The target is a ferredoxin from Terriglobia.

Target sequence: MSAAASRARRPTAKTGASTIHKIELDTPDGRHTIECEDSEFVWNAAARAGLRLPSICHQGRCLTCAAKLLKGEVDQAAAVSYFEADRAAGFTLLCTARPRTDLVIETHQQDAMRKHRQAEGLPAPYA

Starting nanobody, numbered sequentially along the chain: QVQLVESGGGLVQAGASLRLSCAASGSTSTIRIREMGWYRQAPGKQRELVAAIRYYIGRTNYADSVKGRFTISRDRAKNMVYLQMNSLKPEDTAVYYCNFEYYDGDDELNSWGQGTQVTVSS

Modelled complex:
Amino acid sequence: MSAAASRARRPTAKTGASTIHKIELDTPDGRHTIECEDSEFVWNAAARAGLRLPSICHQGRCLTCAAKLLKGEVDQAAAVSYFEADRAAGFTLLCTARPRTDLVIETHQQDAMRKHRQAEGLPAPYA
Amino acid sequence: QVQLVESGGGLVQAGASLRLSCAASGSTSTIRIREMGWYRQAPGKQRELVAAIRYYIGRTNYADSVKGRFTISRDRAKNMVYLQMNSLKPEDTAVYYCNFEYYDGDDELNSWGQGTQVTVSS
Repeated sequence: MSAAASRARRPTAKTGASTIHKIELDTPDGRHTIECEDSEFVWNAAARAGLRLPSICHQGRCLTCAAKLLKGEVDQAAAVSYFEADRAAGFTLLCTARPRTDLVIETHQQDAMRKHRQAEGLPAPYA
Repeated sequence: QVQLVESGGGLVQAGASLRLSCAASGSTSTIRIREMGWYRQAPGKQRELVAAIRYYIGRTNYADSVKGRFTISRDRAKNMVYLQMNSLKPEDTAVYYCNFEYYDGDDELNSWGQGTQVTVSS
């Protein structure tokens, strides 16, 4: 938890000053809500909360952790292989995604992301 | 907002089958569908869930009264949802509505169709 979380709040009701975000994860097992700090990868926060999400490389390269971002924004700067076309199509790689806002995410989208990568002429590992 | 149109209803005998379709129209290029479903309302009763399907994951959920007889499916390329209704019973008589739960930007929205009548005679 950053030191900013202990400081007095602004008098307005504006959001975005918090370092902890609420993440809704729609998985094959059901819908889950977890907390994730803005400095933490979503996959790691999910694992800490007891969820077993797909992953292999943890470098944003292999697409195994691919998901659809239905609401909110992520920072993907840590990903080795993440393109603007991915962001525009609403894909996120959970193993390198840090939340900028509260998020709503549909997990287990590796096959869909591989098809998207092939359609865009971009690298599609395991396609 | 997305506009939904149901079709495929009608009058059938008990034991018959029907297939309902729901087509989405309007500005669909910017939306992110979360879940699609079929609901029904019999005269004098509350609207109830019949079947739902998660758009991307494909997980389904059915009311107990229709399990094993009804099947929900979707065509993601066409933004269509279907309800195959087999072994129909008089108790299935209702107006059937489709519903899309979706995001348009950060706005969480639900669109409903006008409904299609299903009548099952004994």

Every structure and binding outcome here comes from computation, and none has been measured.

## Candidate 1: positions 32 and 101

With Arg32 to Tyr in the binder's CDR1 loop and Glu101 to Tyr in CDR3, predicted binding deteriorates. The starting design remains the reference, the best so far.

There, Arg32 rests against target Leu70, and Glu101 forms a salt bridge with target Arg31. Tyrosine cannot replace that charge pair, a plausible cost, but the candidate has no reliable pose to inspect.

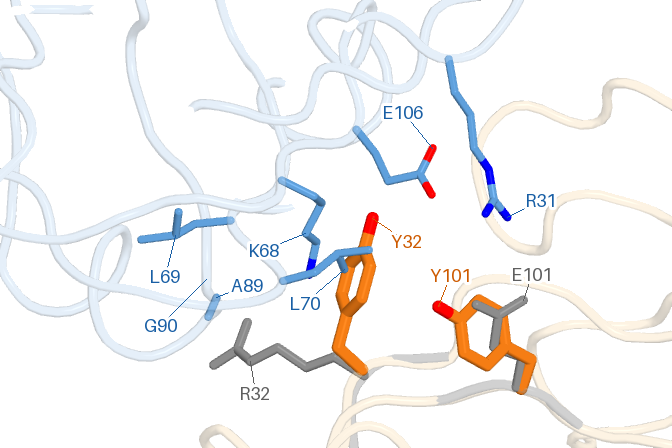
Arg32 to Tyr and Glu101 to Tyr, overlaid on the earlier pose near target Arg31 and Leu70, with old side chains gray, new ones orange and target residues blue. Here and below, any dashes link polar atoms that lie close in one sampled model; only those that persist from model to model count as bonds in the text.

## Candidate 2: positions 33 and 34

The computed verdict on Ile33 to Leu and Arg34 to Leu, both in CDR1, is detrimental.

Ile33 only grazes target Leu70. Arg34 does much more, bridging to the target's Glu24 and Asp26 while lying against its Leu70, Val104 and similarly charged Arg31. Leucine offers nothing to those acids, which may be why no convincing complex emerges.

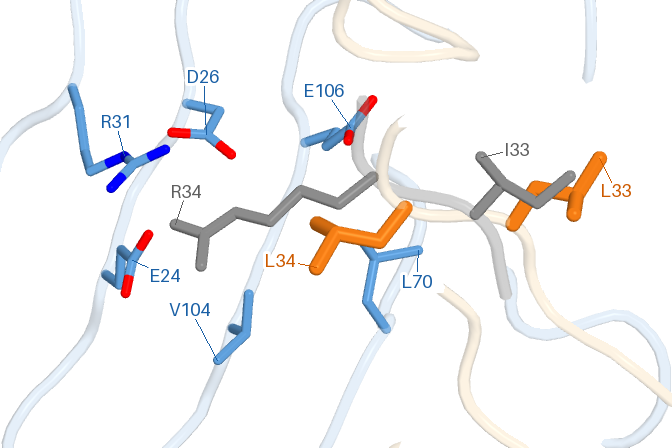
Arg34 to Leu and Ile33 to Leu, with target Glu24, Asp26 and Leu70.

## Candidate 3: positions 34 and 106

After Arg34 to Tyr and, in CDR3, Asp106 to Asn, predicted binding is weaker.

Both replacements remove a charge: Arg34 pairs with two target acids, and Asp106 sits against target Lys71. The new pose is too uncertain to show which matters.

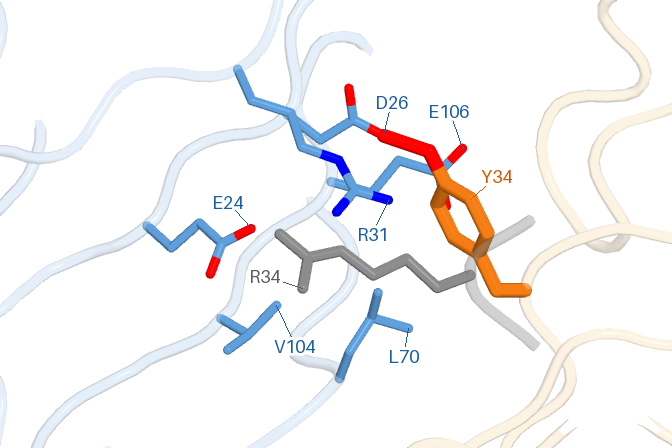
Arg34 to Tyr, near target Glu24, Asp26 and Arg31.

## Candidate 4: positions 31 and 106

Ile31 to Tyr in CDR1 with Asp106 to Glu is predicted to be affinity-neutral, so the reference stays.

Binder position 31 makes no lasting contact either way, and the longer acid still touches target Lys71. Elsewhere, the binder's Tyr56 and Ile57 gain backbone hydrogen bonds to target Glu106, while its Glu101 loses the bridge to target Arg31. These shifts may cancel.

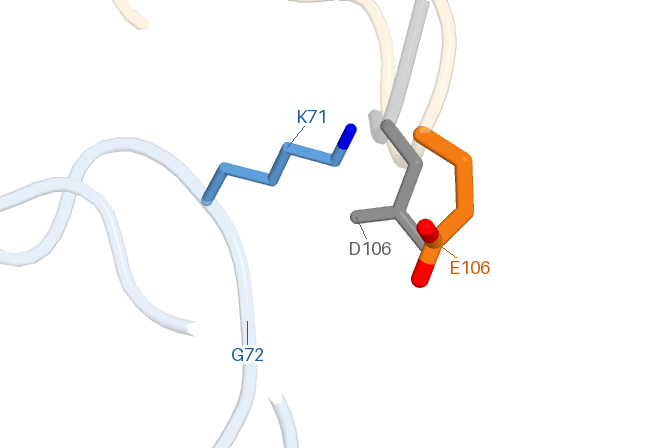
Asp106 to Glu, beside target Lys71 and Gly72.

## Candidate 5: positions 30 and 106

Against the reference, Thr30 to Gly in CDR1 with Asp106 to Glu loses on predicted affinity.

The binder cannot be placed with confidence, and contacts don't explain why, since Thr30 has no steady target partner. The same glutamate was tolerated in candidate 4, so glycine may be making CDR1 too flexible.

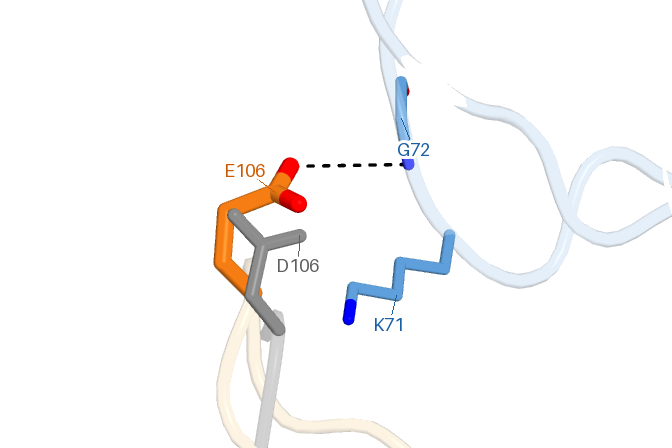
Asp106 to Glu, with target Lys71 and Gly72.

## Candidate 6: positions 34 and 106

The complex bearing Arg34 to Tyr and Asp106 to Glu is predicted to be looser than the reference.

Again there is no dependable pose. Tyr34 has now fared poorly with both a neutral and an acidic residue at binder position 106, suggesting that it is a poor substitute beside target Glu24 and Asp26.

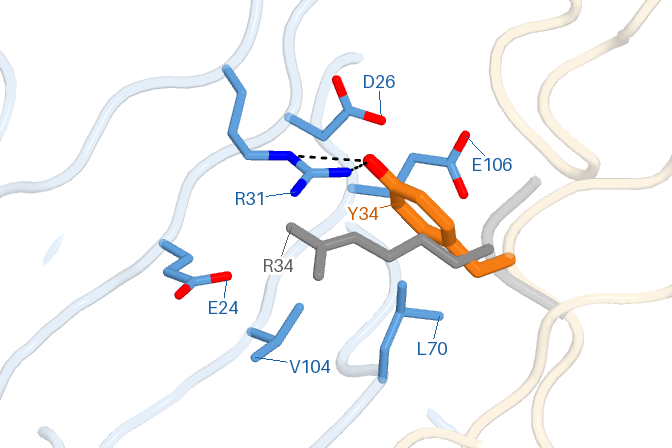
Arg34 to Tyr, facing target Glu24 and Asp26.

## Candidate 7: positions 32 and 103

With Arg32 to Lys and, in CDR3, Tyr103 to Phe, predicted binding improves. This becomes the reference.

Both positions keep their target partners: Leu70 for Lys32, and Leu70, Lys71 and Val104 for Phe103. A ring without a hydroxyl may suit this largely greasy patch. The binder's Arg54 also gains a hydrogen bond to the backbone of target Asp26 and no longer crowds the positive target Arg31. Neither replacement can be credited alone.

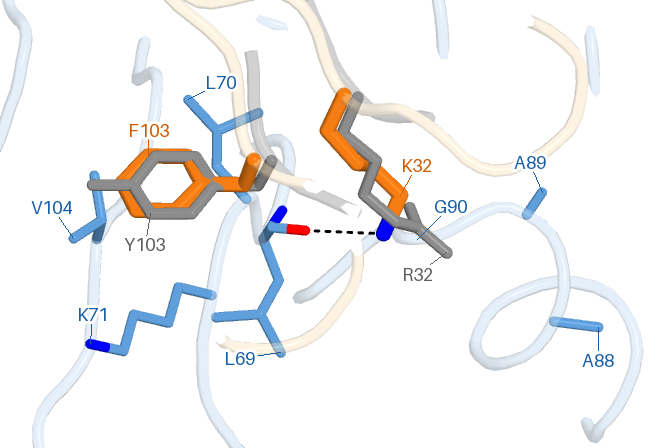
Tyr103 to Phe and Arg32 to Lys, around target Leu70, Lys71 and Val104.

## Candidate 8: positions 34 and 57

Arg34 to His with Ile57 to Val in CDR2 is computed to be inconsequential, and is not kept.

His34 trades arginine's salt bridges for hydrogen bonds to target Asp26 and Glu106. Val57 still meets target Pro28 and Glu106, adding Thr27, Thr107 and a backbone hydrogen bond to Glu106. Meanwhile, the binder's Glu35 loses its bridge to target Arg31. Other polar contacts can apparently compensate for Arg34 in this setting.

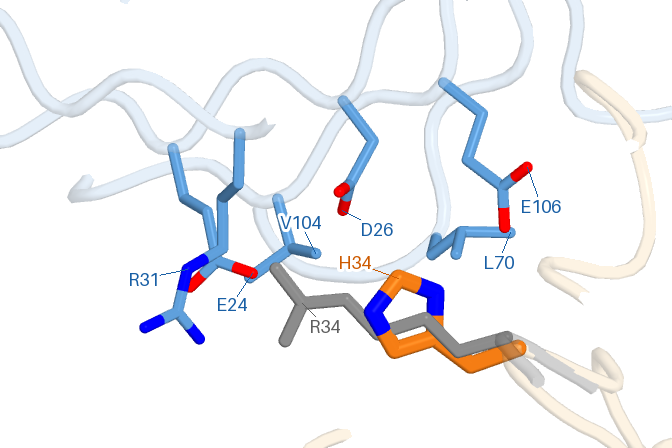
Arg34 to His, near target Asp26 and Glu106.

## Candidate 9: positions 35 and 101

Predicted binding after Glu35 to Gln in CDR1 and Glu101 to Asp is much weaker.

In the reference, both glutamates pair with target Arg31. Glutamine lacks the charge and aspartate has less reach, so both bridges may suffer at once, though no trustworthy pose confirms this.

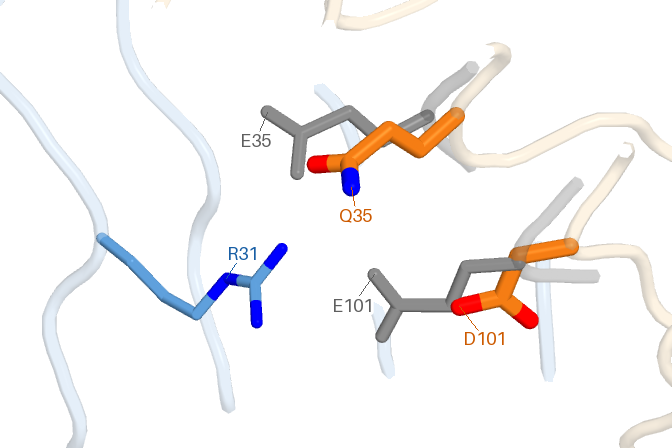
Glu35 to Gln and Glu101 to Asp, beside target Arg31.

## Candidate 10: positions 34 and 59

Arg34 to His with Arg59 to Lys in CDR2 is predicted to reduce affinity sharply.

Arg59 lies against target Pro28 and hydrogen-bonds to its backbone. Altering that contact while giving up Arg34's salt bridges leaves no settled pose. Given candidate 8, histidine's effect seems to depend on the accompanying replacement.

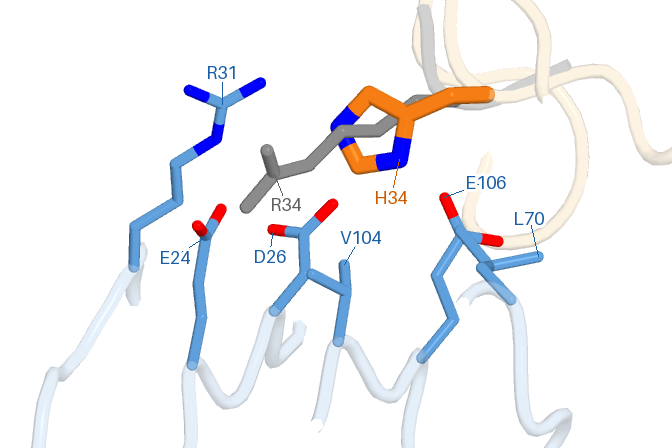
Arg34 to His, with target Glu24, Asp26 and Glu106.

## Candidate 11: positions 33 and 103

Ile33 to Leu with Phe103 to His loses heavily to the reference on predicted affinity.

The pose is unresolved. Histidine is smaller and more polar than phenylalanine, and probably covers target Leu70 and Val104 less well. However, Leu33 also appeared in candidate 2 and could contribute, despite that position's marginal contact.

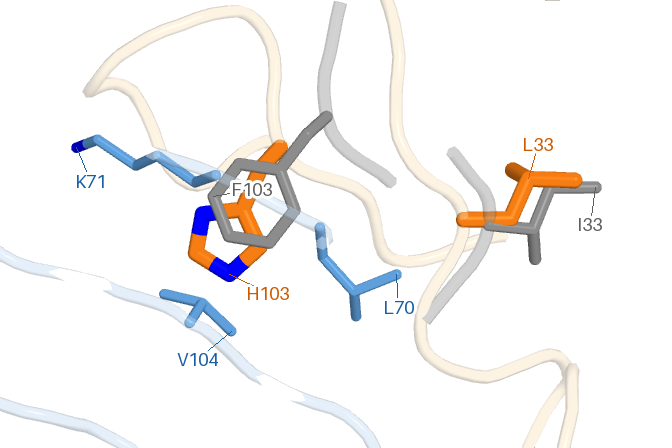
Phe103 to His and Ile33 to Leu, overlaid on the earlier pose at target Leu70, Lys71 and Val104.

## Candidate 12: positions 34 and 56

With Arg34 to Lys and, in CDR2, Tyr56 to Val, the modelled complex is likely far looser.

Lysine keeps the charge but lacks arginine's broad hydrogen-bonding head. Valine has neither the reach nor the polar group of Tyr56, which spans target Lys68, Leu70 and Glu106. With no credible pose, either could be responsible.

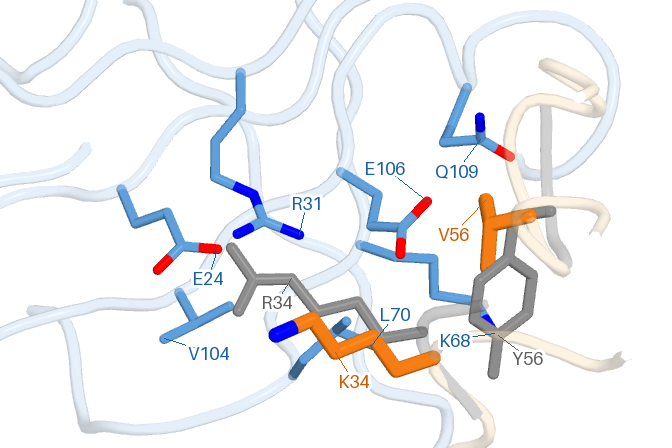
Arg34 to Lys and Tyr56 to Val, near target Glu24, Lys68, Leu70 and Glu106.

## Candidate 13: positions 59 and 106

For Arg59 to Lys with Asp106 to Gln, predicted binding improves, making this the reference.

Lys59 retains the hydrogen bond to target Pro28's backbone, though not the packing, and Gln106 skims target Lys71 as aspartate did. The binder's Arg34 regains contact with target Val104. These small changes don't readily explain the gain, but Lys59 is evidently acceptable here, with Arg34 present.

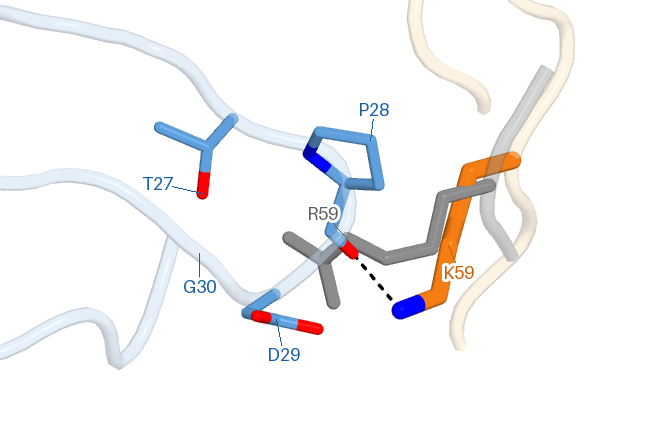
Arg59 to Lys, beside target Thr27, Pro28 and Asp29.

## Candidate 14: positions 34 and 54

The computed verdict on Arg34 to Lys with Arg54 to Lys in CDR2 is strongly detrimental.

Arg54 hydrogen-bonds to the backbone of target Asp26 and Thr27 and bridges to target Glu106. Both charges survive, yet no clear pose does. As in candidate 12, positive charge alone may be insufficient at binder position 34.

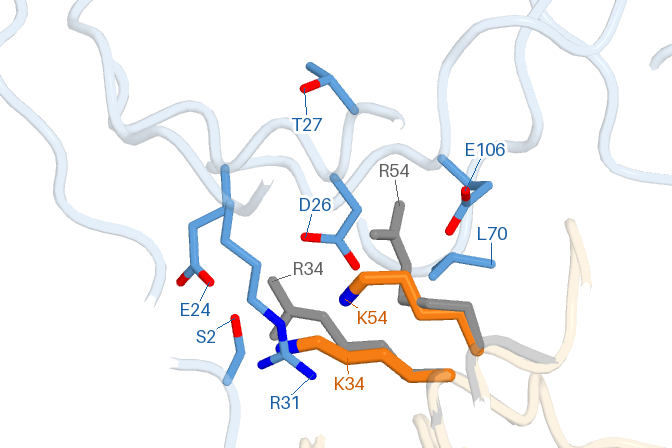
Arg34 to Lys and Arg54 to Lys, overlaid on the earlier pose near target Glu24, Asp26 and Glu106.

## Candidate 15: positions 59, 103 and 106

After Lys59 to Arg, Phe103 to Tyr and Gln106 to Glu, predicted binding is weaker.

Binder positions 59 and 106 keep their contacts, but Tyr103 slips off target Leu70. The binder's Arg54 loses its hydrogen bond to target Asp26's backbone and approaches target Arg31 again. This undoes gains seen in candidate 7, which may account for the decline.

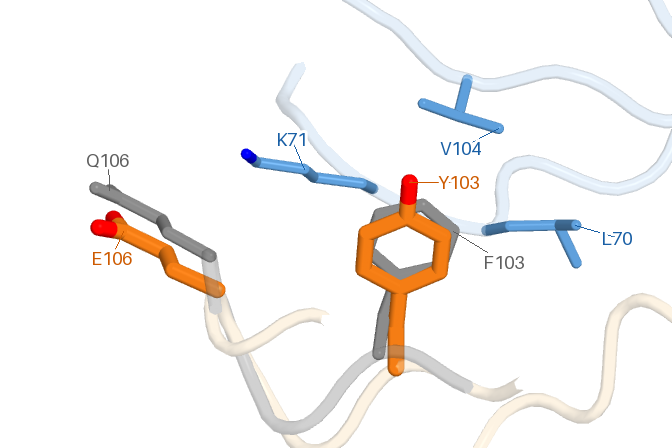
Phe103 to Tyr and Gln106 to Glu, with target Leu70, Lys71 and Val104.

## Candidate 16: positions 54 and 103

Arg54 to Ser with Phe103 to Tyr is predicted to leave affinity about the same, and the reference stands.

Ser54 gives up arginine's polar bonds and only brushes target Glu106, while Tyr103 again misses target Leu70. New backbone hydrogen bonds from the binder's Tyr56 and Ile57 to target Glu106 may compensate. Arg54 looks dispensable despite its many contacts.

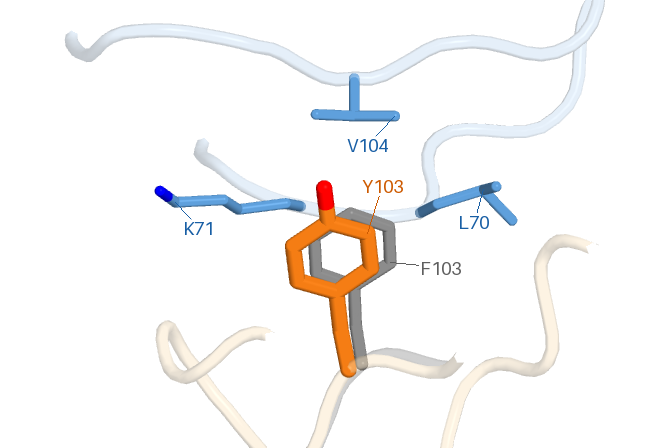
Phe103 to Tyr, against target Leu70, Lys71 and Val104.

## Candidate 17: positions 54, 56 and 104

Arg54 to His, Tyr56 to Asn and, in CDR3, Asp104 to Tyr together win on predicted affinity. All three carry forward.

Asn56 exchanges tyrosine's broad packing for a hydrogen bond to target Glu106, a natural partner for an amide. Neither His54 nor Tyr104 holds a consistent contact, but the binder's Ile57 now reaches target Asp26 and Thr27. Smaller side chains may let CDR2 settle more snugly, though no replacement is isolated.

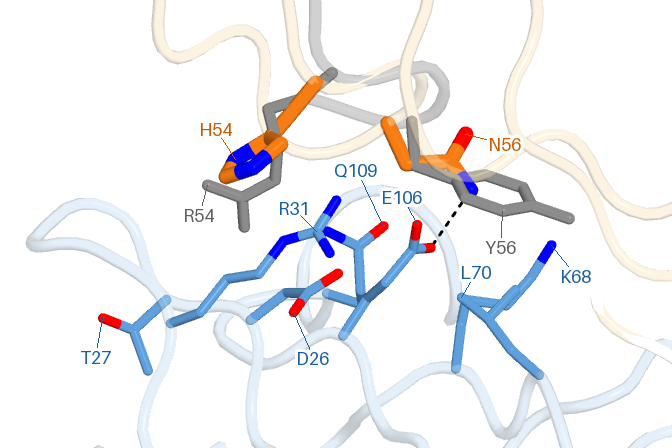
Arg54 to His and Tyr56 to Asn, near target Asp26, Thr27 and Glu106.

## Candidate 18: positions 33 and 59

With Ile33 to Tyr and Lys59 to Arg, the complex is predicted to be tighter, and this becomes the reference.

Tyr33 touches target Leu70 and Glu106 only lightly. Arg59 keeps lysine's packing along target Pro28, Asp29 and Gly30 and adds a hydrogen bond to target Thr27's backbone. That bond may outweigh its closeness to the positive target Arg31, although Tyr33 could also help.

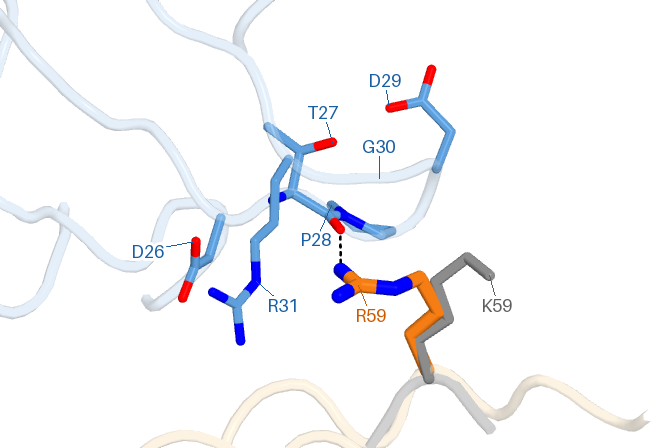
Lys59 to Arg, along target Thr27, Pro28, Asp29 and Gly30.

## What the predictions favor

Candidate 18 is the best design overall, with a confidently modelled interface and far better predicted binding than the start.

Final sequence: QVQLVESGGGLVQAGASLRLSCAASGSTSTIKYREMGWYRQAPGKQRELVAAIHYNIGRTNYADSVKGRFTISRDRAKNMVYLQMNSLKPEDTAVYYCNFEYFYGQDELNSWGQGTQVTVSS

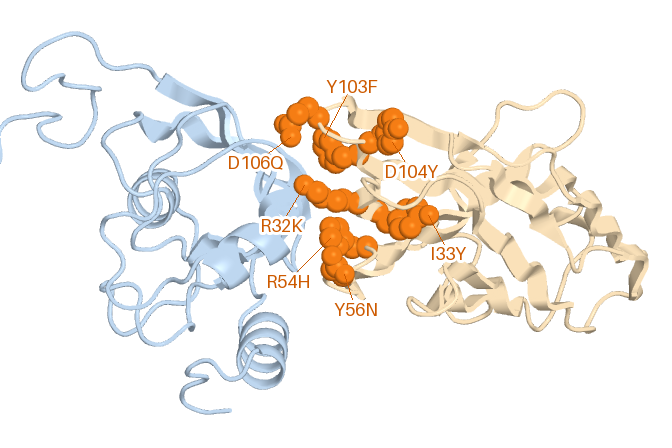
The final complex, with the target pale blue, the binder pale orange and side chains that differ from the start as orange spheres.

The predictions favor complementary charges along the target strands bearing Glu24, Asp26 and Arg31. Binder Arg34 pairs with the two acids, while binder Glu35 and Glu101 pair with the arginine.

The target's Leu70, Lys71 and Val104 suit an aromatic ring at binder position 103, with phenylalanine holding Leu70 more consistently than tyrosine. The binder's Lys32 also rests on Leu70, and its Gln106 hydrogen-bonds to target Gly72's backbone.

In CDR2, compact polar side chains fit well: in the final model, His54 hydrogen-bonds to target Asp26 and Glu106, and Asn56 to Glu106. Binder Ile57 and Arg59 cover the target loop around Pro28. Position 59 takes arginine or lysine, depending on the rest of the design.

The predictions argue against leucine, tyrosine or lysine at binder position 34, where histidine at best ties, and against neutralizing or shortening the glutamates facing target Arg31. The binder's Gly30, Leu33, Val56 and His103 also appear only in losing candidates. Since replacements always came in groups, these preferences are inferences from combinations.